# Substitutions on a three-helix minibinder against a SpoIIAA-like protein

## The target and its site

The target was a SpoIIAA-like protein from Pontibacter, and the chain used may be one domain of it. The family is named after SpoIIAA, a regulator of sporulation in Bacillus.

Target sequence: MLLYQNGLIKLDYDPAKDILCVQYPDLHEFLLPEIHHSVGVIIETVRNYDIKSLLLDGRQTIVTTPPEYGREIALKLATGLAHTRLQKLARLESFNPEVEKRAIANEQAVHTTVLPPFELKNFTDEEQARAWLSAEKNLSNVSAPNTSL

The binder was a 76-residue minibinder built from helices.

Starting binder sequence: SASERRRAIYERYRARMEAAPGLDEGERAFREGKEELQRDMREEGPVDESDEIVLAHVDEAMRLREEHRRRERRAR

Modelled complex:
């Protein structure tokens, strides 16, 4: 179901599986204010719908900004999502190796700066990503001590 | 039917959200209702009306959030 669309992003929600699919915006320097607004819309949608699974589709994203701007966008999104009840984020990797190299660097900055409370995993195959998002997270597991009080 | 069960879940949690004394209690009811609806949908498979019920549940929560925020602003 389409929840929101502008010239930069598309938000497609599967209410039964609780997956929000986001077409990641093209990153052009002259569109940075609109990109920042669109990131805000993503964050507010996740919060208001209490969404647990996010699929970021970066496969066809075009990037023309200097690296620091793409990093700032990624940090803003992850910071906002850290204040929601999001549990899992799957990212579809870019088809363009140079764009994907930038995305990996941004992801590393997210891990070290935000320390996100949600799981983040990269995929090349959309069906595998959706399957991972729909898998129940087993918080009671055999590999951890049982005395969690 | 699955549709009737999900409507019953929706109506039960709608009543709990409406009766909630404040934002925290309303949000708890919203989260519990959404989790119950989605658990039922996973066990019973896809049903077209289920999307509409989840979206109605979210819409009701948004309406009641604004109502509670207005009440809290007046109380200050």
């Amino acid at each position: 179901m389409l929840l929101y669309q502008n010239g930069l992003i598309k938000l497609d929600y599967d209410p039964a599986k609780d997956i929000l699919c986001v077409q990641y915006p093209d990153l052009h320097e002259f569109l940075l204010p609109e990109i920042h607004h669109s990131v805000g819309v993503i964050i507010e949608t996740v919060r208001n719908y209490d969404i647990k699974s996010l699929l970021l589709d970066g496969r066809q994203t075009i990037v023309t900004t200097p690296p620091e701007y793409g990093r700032e966008i990624a940090l803003k999104l992850a910071t906002g999502l850290a204040h929601t009840r999001l549990q899992k984020l799957a990212r579809l990797e870019s088809f363009n190796p140079e764009v994907e190299k930038r995305a990996i660097a941004n992801e590393q900055a997210v891990h070290t700066t935000v320390l996100p409370p949600f799981e983040l995993k990269n995929f090349t195959d959309e069906e595998q990503a959706r399957a991972w998002l729909s898998a129940e997270k087993n918080l009671s597991n055999v590999s951890a001590p049982n005395t969690s009080l | 039917s699955a549709s009737e069960r999900r409507r019953a879940i929706y109506e039960r949690y709608r009543a709990r959200m409406e009766a909630a004394p404040g934002l925290d209690e309303g949000e708890r009811a919203f989260r519990e209702g959404k989790e119950e609806l989605q658990r039922d949908m996973r066990e019973e498979g896809p049903v077209d009306e289920s999307d509409e019920i989840v979206l109605a549940h979210v819409d009701e929560a948004m309406r009641l959030r604004e109502e509670h925020r207005r009440r809290e602003r007046r109380a200050r």

Nothing here was measured at the bench: the structures and the binding outcomes alike are computational predictions.

The site on the target mixed two kinds of surface. Met1, Leu3, Tyr13, Pro15, Ala16 and Tyr49 offered nonpolar or aromatic contact, while Asp18, Asp50, Lys52 and Arg85 brought charge. Asn48 sat beside Tyr49 in a helix, and Ile51 lay in the loop between Asp50 and Lys52.

The binder met this surface with its second and third helices. On helix 2, Phe30, Arg31, Lys34, Gln38 and Met41 faced the charged loops and Pro15 and Ala16. On helix 3, Asp51, Val54, Leu55, Val58 and Arg65 ran along the nonpolar patch towards Asn48. Each mutant below was compared with the incumbent, the best design at that point, which at first was the starting binder.

## Trial 1: tryptophan in place of Leu55

Leu55, on the binder's helix 3, nestled among the target's Met1, Tyr13 and Tyr49. The substitution kept the position nonpolar but made it much bulkier and aromatic.

Predicted binding was weaker, and the incumbent stayed. Trp55 kept its contact with Met1 but lost both tyrosines, while the binder's Arg31 came to rest against Asp50. The likely reason is size: the larger ring system probably did not fit where leucine had.

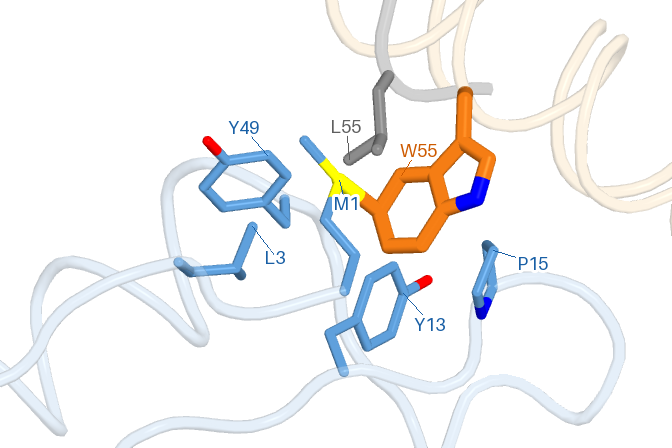
Tryptophan in place of Leu55, with the old side chain in gray, the new one in orange and the target's Met1, Leu3, Tyr13, Pro15 and Tyr49 in blue. The close-ups each come from a single predicted structure, whose polar contacts are dashed; the text goes by what most predictions agree on, which may be fewer bonds.

## Trial 2: alanine in place of Ser3

Ser3 lay on helix 1, away from the target, and made no lasting contact with it. Alanine removed only a small hydroxyl group.

Predicted binding was about the same, so the substitution was not carried forward. Ala3 did not touch the target either, which fits a small change at a position outside the interface.

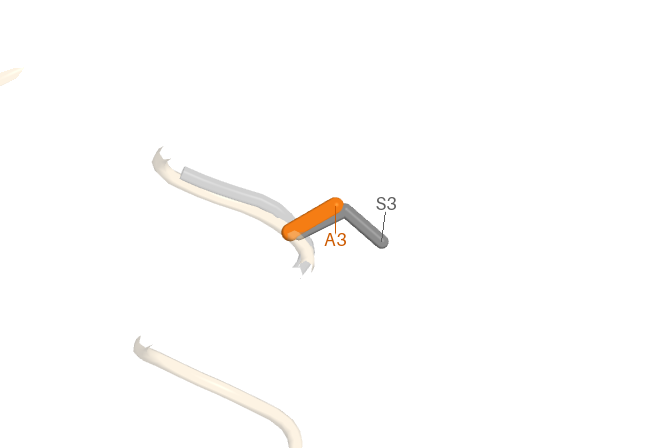
Alanine in place of Ser3, with the old binder laid onto the new pose and no target residue close enough to be drawn.

## Trial 3: glutamate in place of Asp48 and arginine in place of Glu67

Both positions were on helix 3, and neither touched the target steadily. The first substitution kept the negative charge and lengthened the side chain; the second reversed the charge.

Predicted binding was far weaker, and the incumbent stayed. The model no longer settled on a trustworthy placement for this mutant, so there were no new contacts to read. The old contacts do not explain the loss, and the pair does not show which substitution mattered.

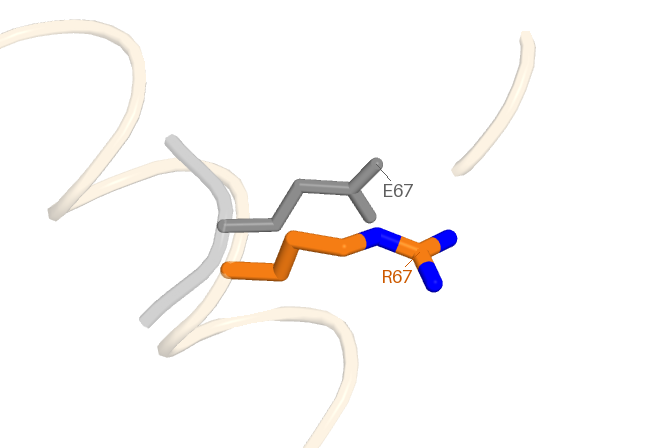
Arginine in place of Glu67, with the mutant laid onto the earlier design's pose and no target residue close enough to be drawn.

## Trial 4: leucine in place of Arg31

Arg31, on helix 2, lay against the target's Arg85 even though the two carry like charges. Leucine removed the charge and the polar end of the side chain.

The mutant fell far behind in predicted binding and was dropped. Leu31 rested on Asp50 instead of Arg85, and the binder's Asp51 lost its contact with Pro15. A plausible reason is polarity, since a nonpolar side chain has little to offer a spot flanked by Asp50 and Arg85.

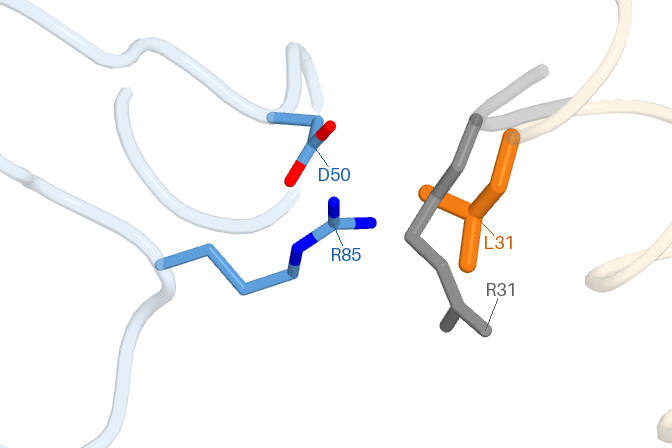
Leucine in place of Arg31, with the target's Asp50 and Arg85.

## Trial 5: arginine in place of Lys34

Lys34 was the busiest residue on helix 2. It formed a salt bridge with the target's Asp18, hydrogen-bonded to the backbone of Tyr49 and Asp50, and lay against Asp50, all with the like-charged Lys52 nearby. Arginine kept the positive charge but brought a larger, differently shaped end group.

Predicted binding was far weaker, and Lys34 was retained. No reliable pose emerged for the mutant. Since the charge was unchanged, the bigger end group was probably hard to accommodate in so crowded a place.

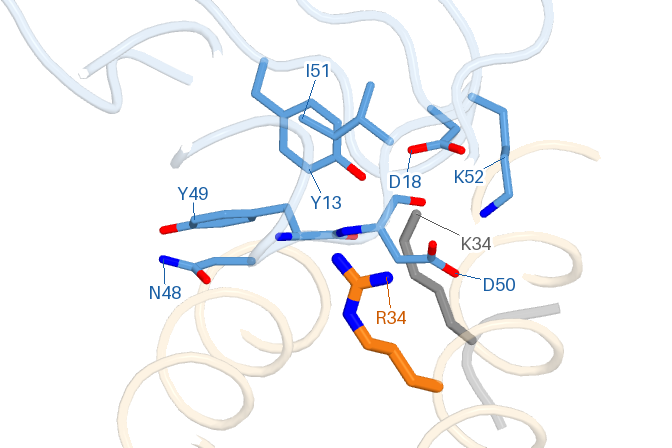
Arginine in place of Lys34, with the mutant laid onto the earlier design's pose and the target's Tyr13, Asp18, Asn48, Tyr49, Asp50, Ile51 and Lys52.

## Trial 6: valine in place of Gln38 and alanine in place of Val54

Gln38, on helix 2, hydrogen-bonded to the backbone of the target's Pro15 and lay against Asp18. Val54, on helix 3, also touched Pro15. One substitution took away a polar group, and the other trimmed a nonpolar side chain.

The double mutant was predicted to bind far more weakly, leaving the incumbent in place. Its placement on the target was not dependable. Both changes reduced what the binder could offer around Pro15, which may be why it failed, but their separate shares are unknown.

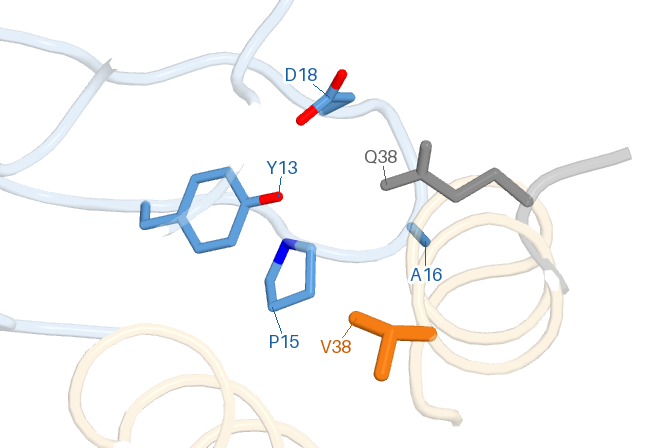
Valine in place of Gln38, with the mutant laid onto the earlier design's pose and the target's Tyr13, Pro15, Ala16 and Asp18.

## Trial 7: phenylalanine in place of Leu55

This substitution returned to Leu55 and its contacts with Met1, Tyr13 and Tyr49. Phenylalanine is aromatic like tryptophan, but smaller.

Predicted binding was essentially unchanged, and the incumbent kept its leucine. Phe55 held all three of the old contacts and added Leu3. Its intermediate size probably let it stay in the nonpolar patch where tryptophan had not, though the extra contact brought no predicted gain.

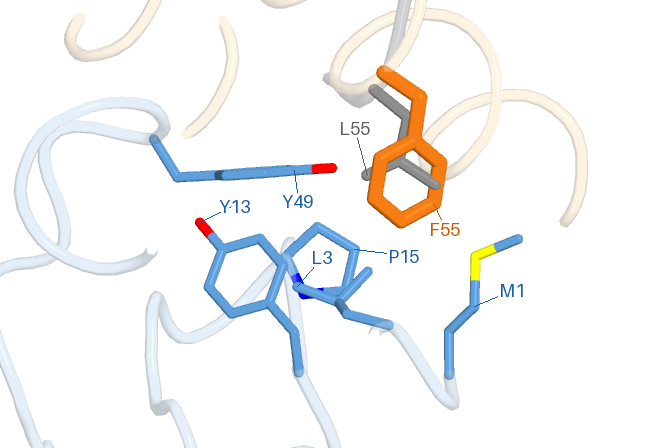
Phenylalanine in place of Leu55, with the target's Met1, Leu3, Tyr13, Pro15 and Tyr49.

## Trial 8: histidine in place of Arg31

Arg31 still lay against the target's Arg85, like charge facing like charge. Histidine is smaller than arginine, yet unlike leucine it remains polar.

Predicted binding was stronger, and this mutant became the incumbent, carrying His31. The new side chain touched both Asp50 and Arg85 and hydrogen-bonded to Arg85. Elsewhere, Lys34 gained a hydrogen bond to Tyr13, Asp51 gained one to the backbone of Ala16, and Arg65 settled against Asn48, while Leu55 lost Tyr49. Histidine's polarity probably suited this charged spot better than leucine's nonpolar chain had, but with so many contacts moving, its edge over arginine could not be traced to one of them.

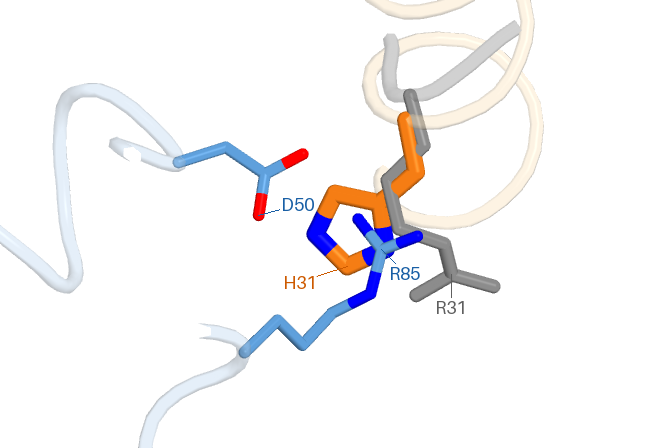
Histidine in place of Arg31, with the target's Asp50 and Arg85.

## Trial 9: asparagine in place of Arg42 and alanine in place of Met62

In the incumbent, Arg42 on helix 2 made only a marginal contact with the target's Ser134. Met62, on helix 3, lay against Asn48 and Tyr49. Both substitutions shortened the side chain.

The double mutant was weaker in predicted binding and was not kept. Neither new residue reached the target steadily. Phe30 also lost Tyr49, His31 its hydrogen bond to Arg85, and Arg65 its hydrogen bond to the backbone of Asn48. Losing methionine's nonpolar bulk is a likely contributor, but the two changes were not separated.

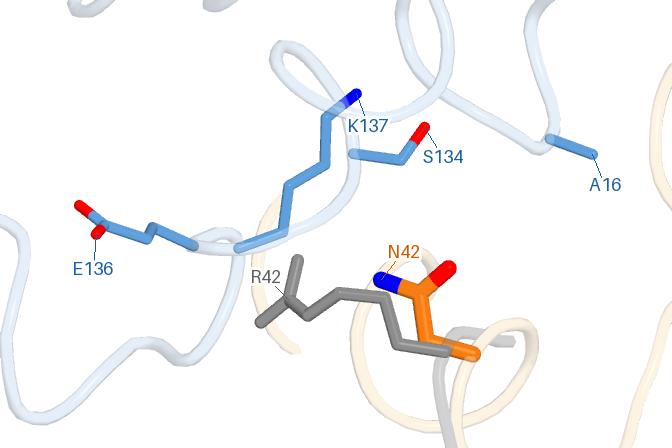
Asparagine in place of Arg42, with the target's Ala16, Ser134, Glu136 and Lys137.

## Trial 10: alanine in place of Ser3 and aspartate in place of Ser50

Ser3 again had no contact with the target. Ser50, near the start of helix 3, came only marginally close to Ala16. Aspartate placed a negative charge there.

Predicted binding was stronger, and both substitutions were carried forward with His31. Neither new residue touched the target steadily. The differences lay elsewhere: Gln38 gained hydrogen bonds to Tyr13 and Asp18, and Met41 reached Pro15, while Lys34 lost its hydrogen bond to Tyr13 and Asp51 moved off Pro15 and away from the like-charged Asp14. Negative charge near the start of a helix is generally favorable, so Asp50 may have steadied helix 3. Alanine at position 3 had made no difference alone, but that was in the design with Arg31, so the credit remains shared.

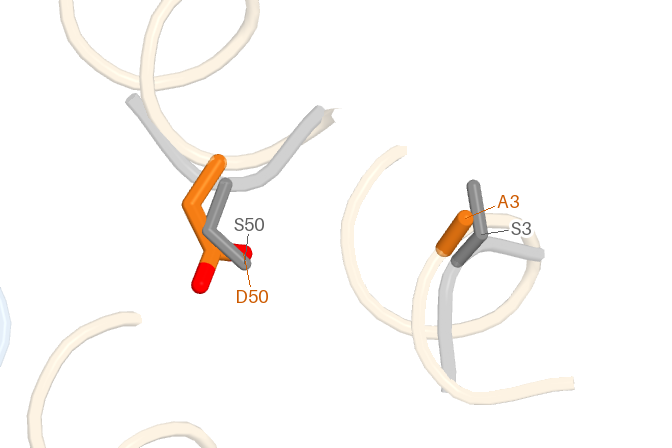
Aspartate in place of Ser50 and alanine in place of Ser3, with the old binder laid onto the new pose and no target residue close enough to be drawn.

## Trial 11: methionine in place of Arg28 and leucine in place of Phe30

Both positions were on helix 2. Arg28 made no steady contact with the target, whereas Phe30 lay against Asp50. The substitutions removed a charge and an aromatic ring.

Predicted binding was far weaker, and the incumbent stood. The model gave no pose worth trusting. Loss of the broad aromatic side chain at the interface is one possible cause, but the change at Arg28 came with it and could have contributed.

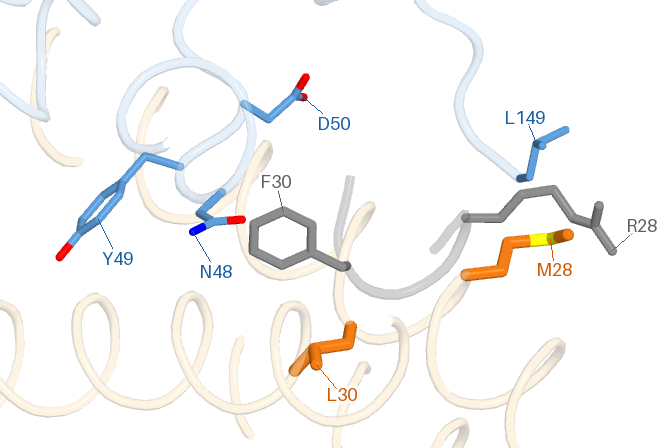
Leucine in place of Phe30 and methionine in place of Arg28, with the mutant laid onto the earlier design's pose and the target's Asn48, Tyr49, Asp50 and Leu149.

## Trial 12: lysine in place of Arg42

Arg42 now only grazed the target's Ala16. Lysine kept the positive charge and a long, flexible chain.

Predicted binding was about the same, and the incumbent kept arginine. Lys42 grazed Ala16 just as arginine had, so similar charge and length probably made the two interchangeable. Gln38 lost its hydrogen bonds to Tyr13, Asp18 and the backbone of Pro15 in this model, yet the prediction did not suffer, a reminder that contact lists do not map neatly onto outcomes.

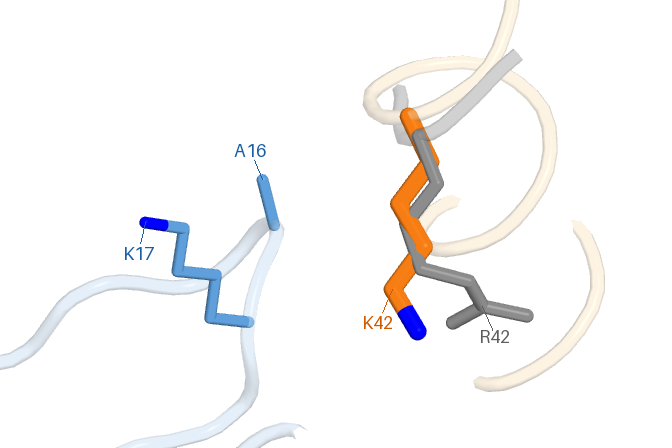
Lysine in place of Arg42, with the target's Ala16 and Lys17.

## Trial 13: leucine in place of Lys34

Lys34 still held its salt bridge with Asp18, its hydrogen bonds to the backbone of Tyr49 and Asp50, and its contact with Asp50. Leucine could fill some of the space, but without charge.

Predicted binding was far weaker, and lysine was kept. Leu34 stayed against Asp50 but lost the salt bridge and the hydrogen bonds. The missing positive charge is the likeliest reason.

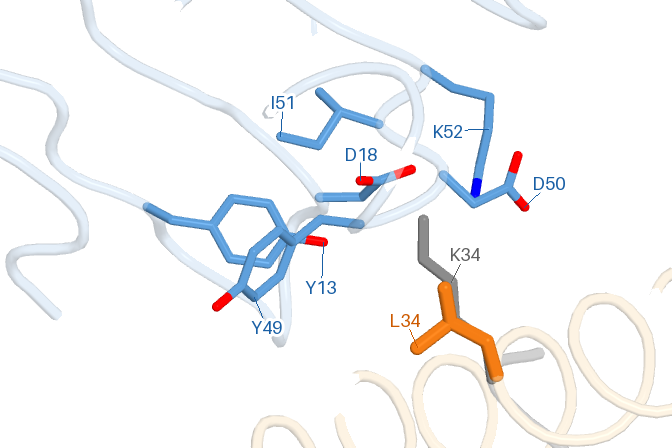
Leucine in place of Lys34, with the target's Tyr13, Asp18, Tyr49, Asp50, Ile51 and Lys52.

## Trial 14: leucine in place of Arg65

Arg65, towards the far end of the helix 3 interface, made a slight contact with the target's Asn48 in the incumbent. Leucine shortened the side chain and removed its charge.

This mutant was far weaker in predicted binding, and Arg65 stayed. Its pose could not be relied on. Leucine cannot hydrogen-bond through its side chain, which may matter beside polar Asn48, though so slight a contact hardly accounts for so large a loss.

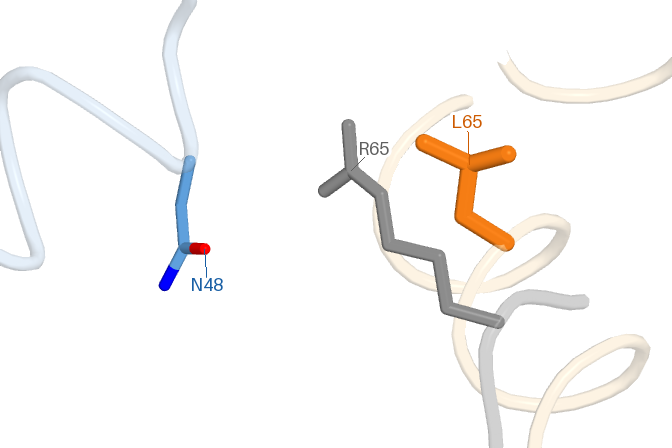
Leucine in place of Arg65, with the target's Asn48.

## Trial 15: tyrosine in place of Glu32

Glu32 was on helix 2 but had no steady contact with the target. Tyrosine replaced a negative charge with a large aromatic ring.

Predicted binding was far weaker, and the substitution was rejected. Tyr32 did not touch the target either, but the whole pose shifted: His31 left Asp50, and Gln38 lost its hydrogen bond to Asp18. The change in size and charge probably disturbed the binder's placement indirectly; the contacts do not show how.

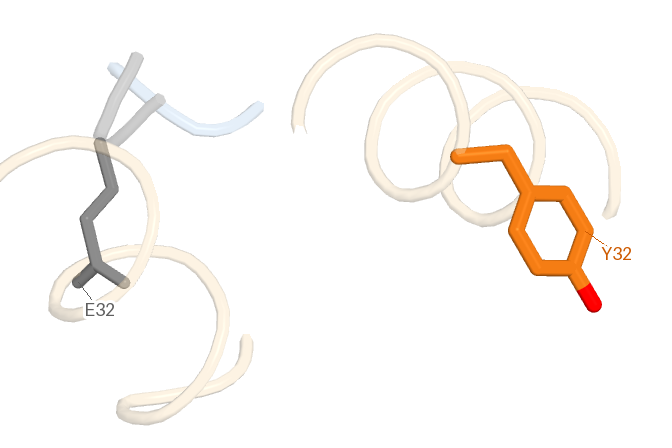
Tyrosine in place of Glu32, with the old binder laid onto the new pose and no target residue close enough to be drawn.

## Trial 16: glutamate in place of Arg65

Arg65 was tested again, with its slight contact to Asn48. Glutamate stayed polar but reversed the charge.

Predicted binding was far weaker, and arginine remained. Glu65 only skimmed the target's Arg47. Val54 gained Tyr49, while the binder's Arg69 came near the like-charged Arg47. Polarity alone was evidently not enough, so arginine's positive charge or its length is probably what this position needs.

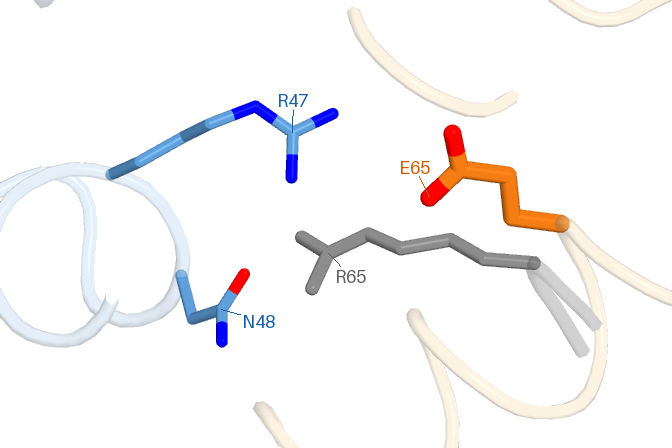
Glutamate in place of Arg65, with the target's Arg47 and Asn48.

## Trial 17: arginine in place of His31

His31 touched the target's Asp50 and Arg85 and hydrogen-bonded to Arg85. This substitution put the starting residue back, now alongside Ala3 and Asp50.

Predicted binding was stronger, and the mutant became the incumbent. Arg31 lay against Arg85 once more, with like charges close and the histidine's hydrogen bond gone. The local contacts do not explain the gain. Histidine had been favored before Ala3 and Asp50 were present, so the preference at position 31 seems to depend on the rest of the binder.

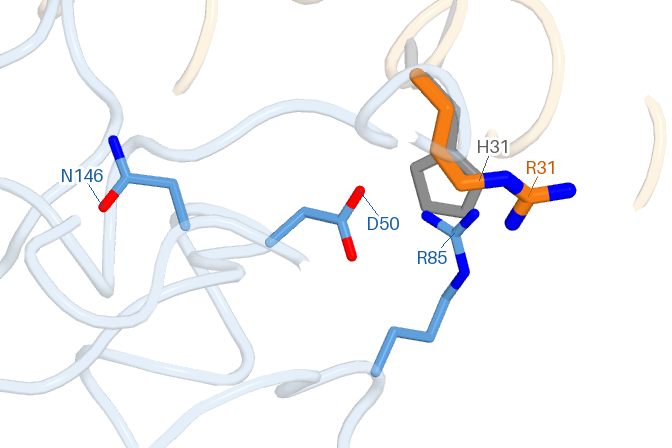
Arginine in place of His31, with the target's Asp50, Arg85 and Asn146.

## Trial 18: methionine in place of Arg65

In this incumbent, Arg65 hydrogen-bonded to the backbone of the target's Asn48. Methionine is also long and flexible, but uncharged.

Predicted binding was far weaker, and Arg65 was kept. Met65 made only a faint contact with Asn48, and Leu55 lost Tyr49. Because a long side chain did not rescue the position, arginine's charge and hydrogen bonding are the likelier needs.

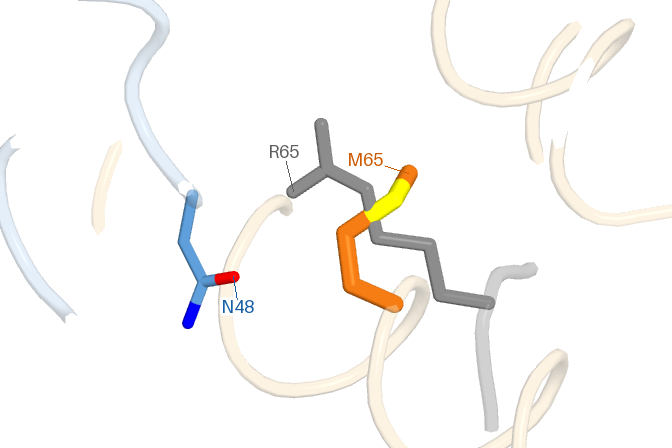
Methionine in place of Arg65, with the target's Asn48.

## The best design

The mutant from trial 17 finished as the overall best. With Arg31 restored, it differed from the starting binder only by Ala3 and Asp50, yet its predicted binding was far stronger. Ala3 alone had changed little in the starting design, so most of the gain probably depended on Asp50, alone or together with Ala3.

Final binder sequence: SAAERRRAIYERYRARMEAAPGLDEGERAFREGKEELQRDMREEGPVDEDDEIVLAHVDEAMRLREEHRRRERRAR

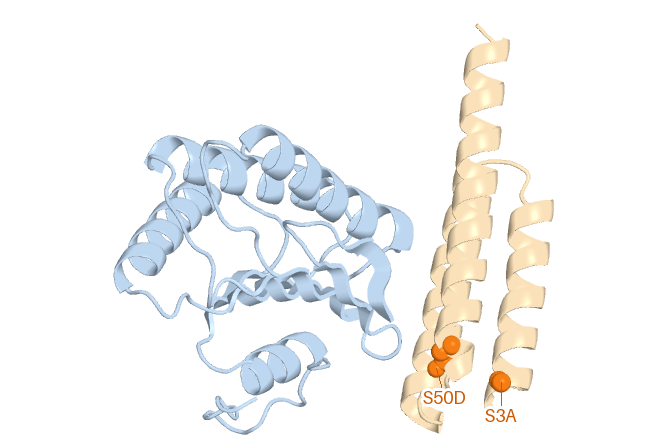
The whole final complex, with the target in pale blue, the binder in pale orange and the side chains that differ from the start as orange spheres.

## What this target wants from a binder

The predictions favor a lysine at binder position 34, where it can pair with the target's Asp18 and reach the backbone of Tyr49 and Asp50. Neither arginine nor leucine replaced it, so both the charge and the shape appear to matter. They favor arginine just as firmly at position 65, beside Asn48: leucine, methionine and glutamate were all far weaker.

Position 55 calls for a medium-sized nonpolar side chain against Met1 and Tyr49. Leucine and phenylalanine were about equal, while tryptophan was too much. Position 31, near Asp50 and Arg85, favors a polar side chain over leucine, with the choice between arginine and histidine depending on the rest of the design.

Phe30, Gln38, Val54 and Met62 are best kept, though with less certainty, because each was changed only alongside another residue. Position 42 accepted lysine for arginine, so it looks like a place for a long, positively charged side chain rather than a critical contact.

Residues away from the target deserve care too. Tyrosine at position 32 upset the predicted pose without touching the target, and the paired changes at 48 and 67 were also costly. Asp50, near the start of helix 3, accompanied a gain without a steady contact of its own. What the predictions favor, then, is a well-placed positive charge at each end of the interface, moderate nonpolar bulk between them, and restraint with oversized side chains and with changes to the supporting helices.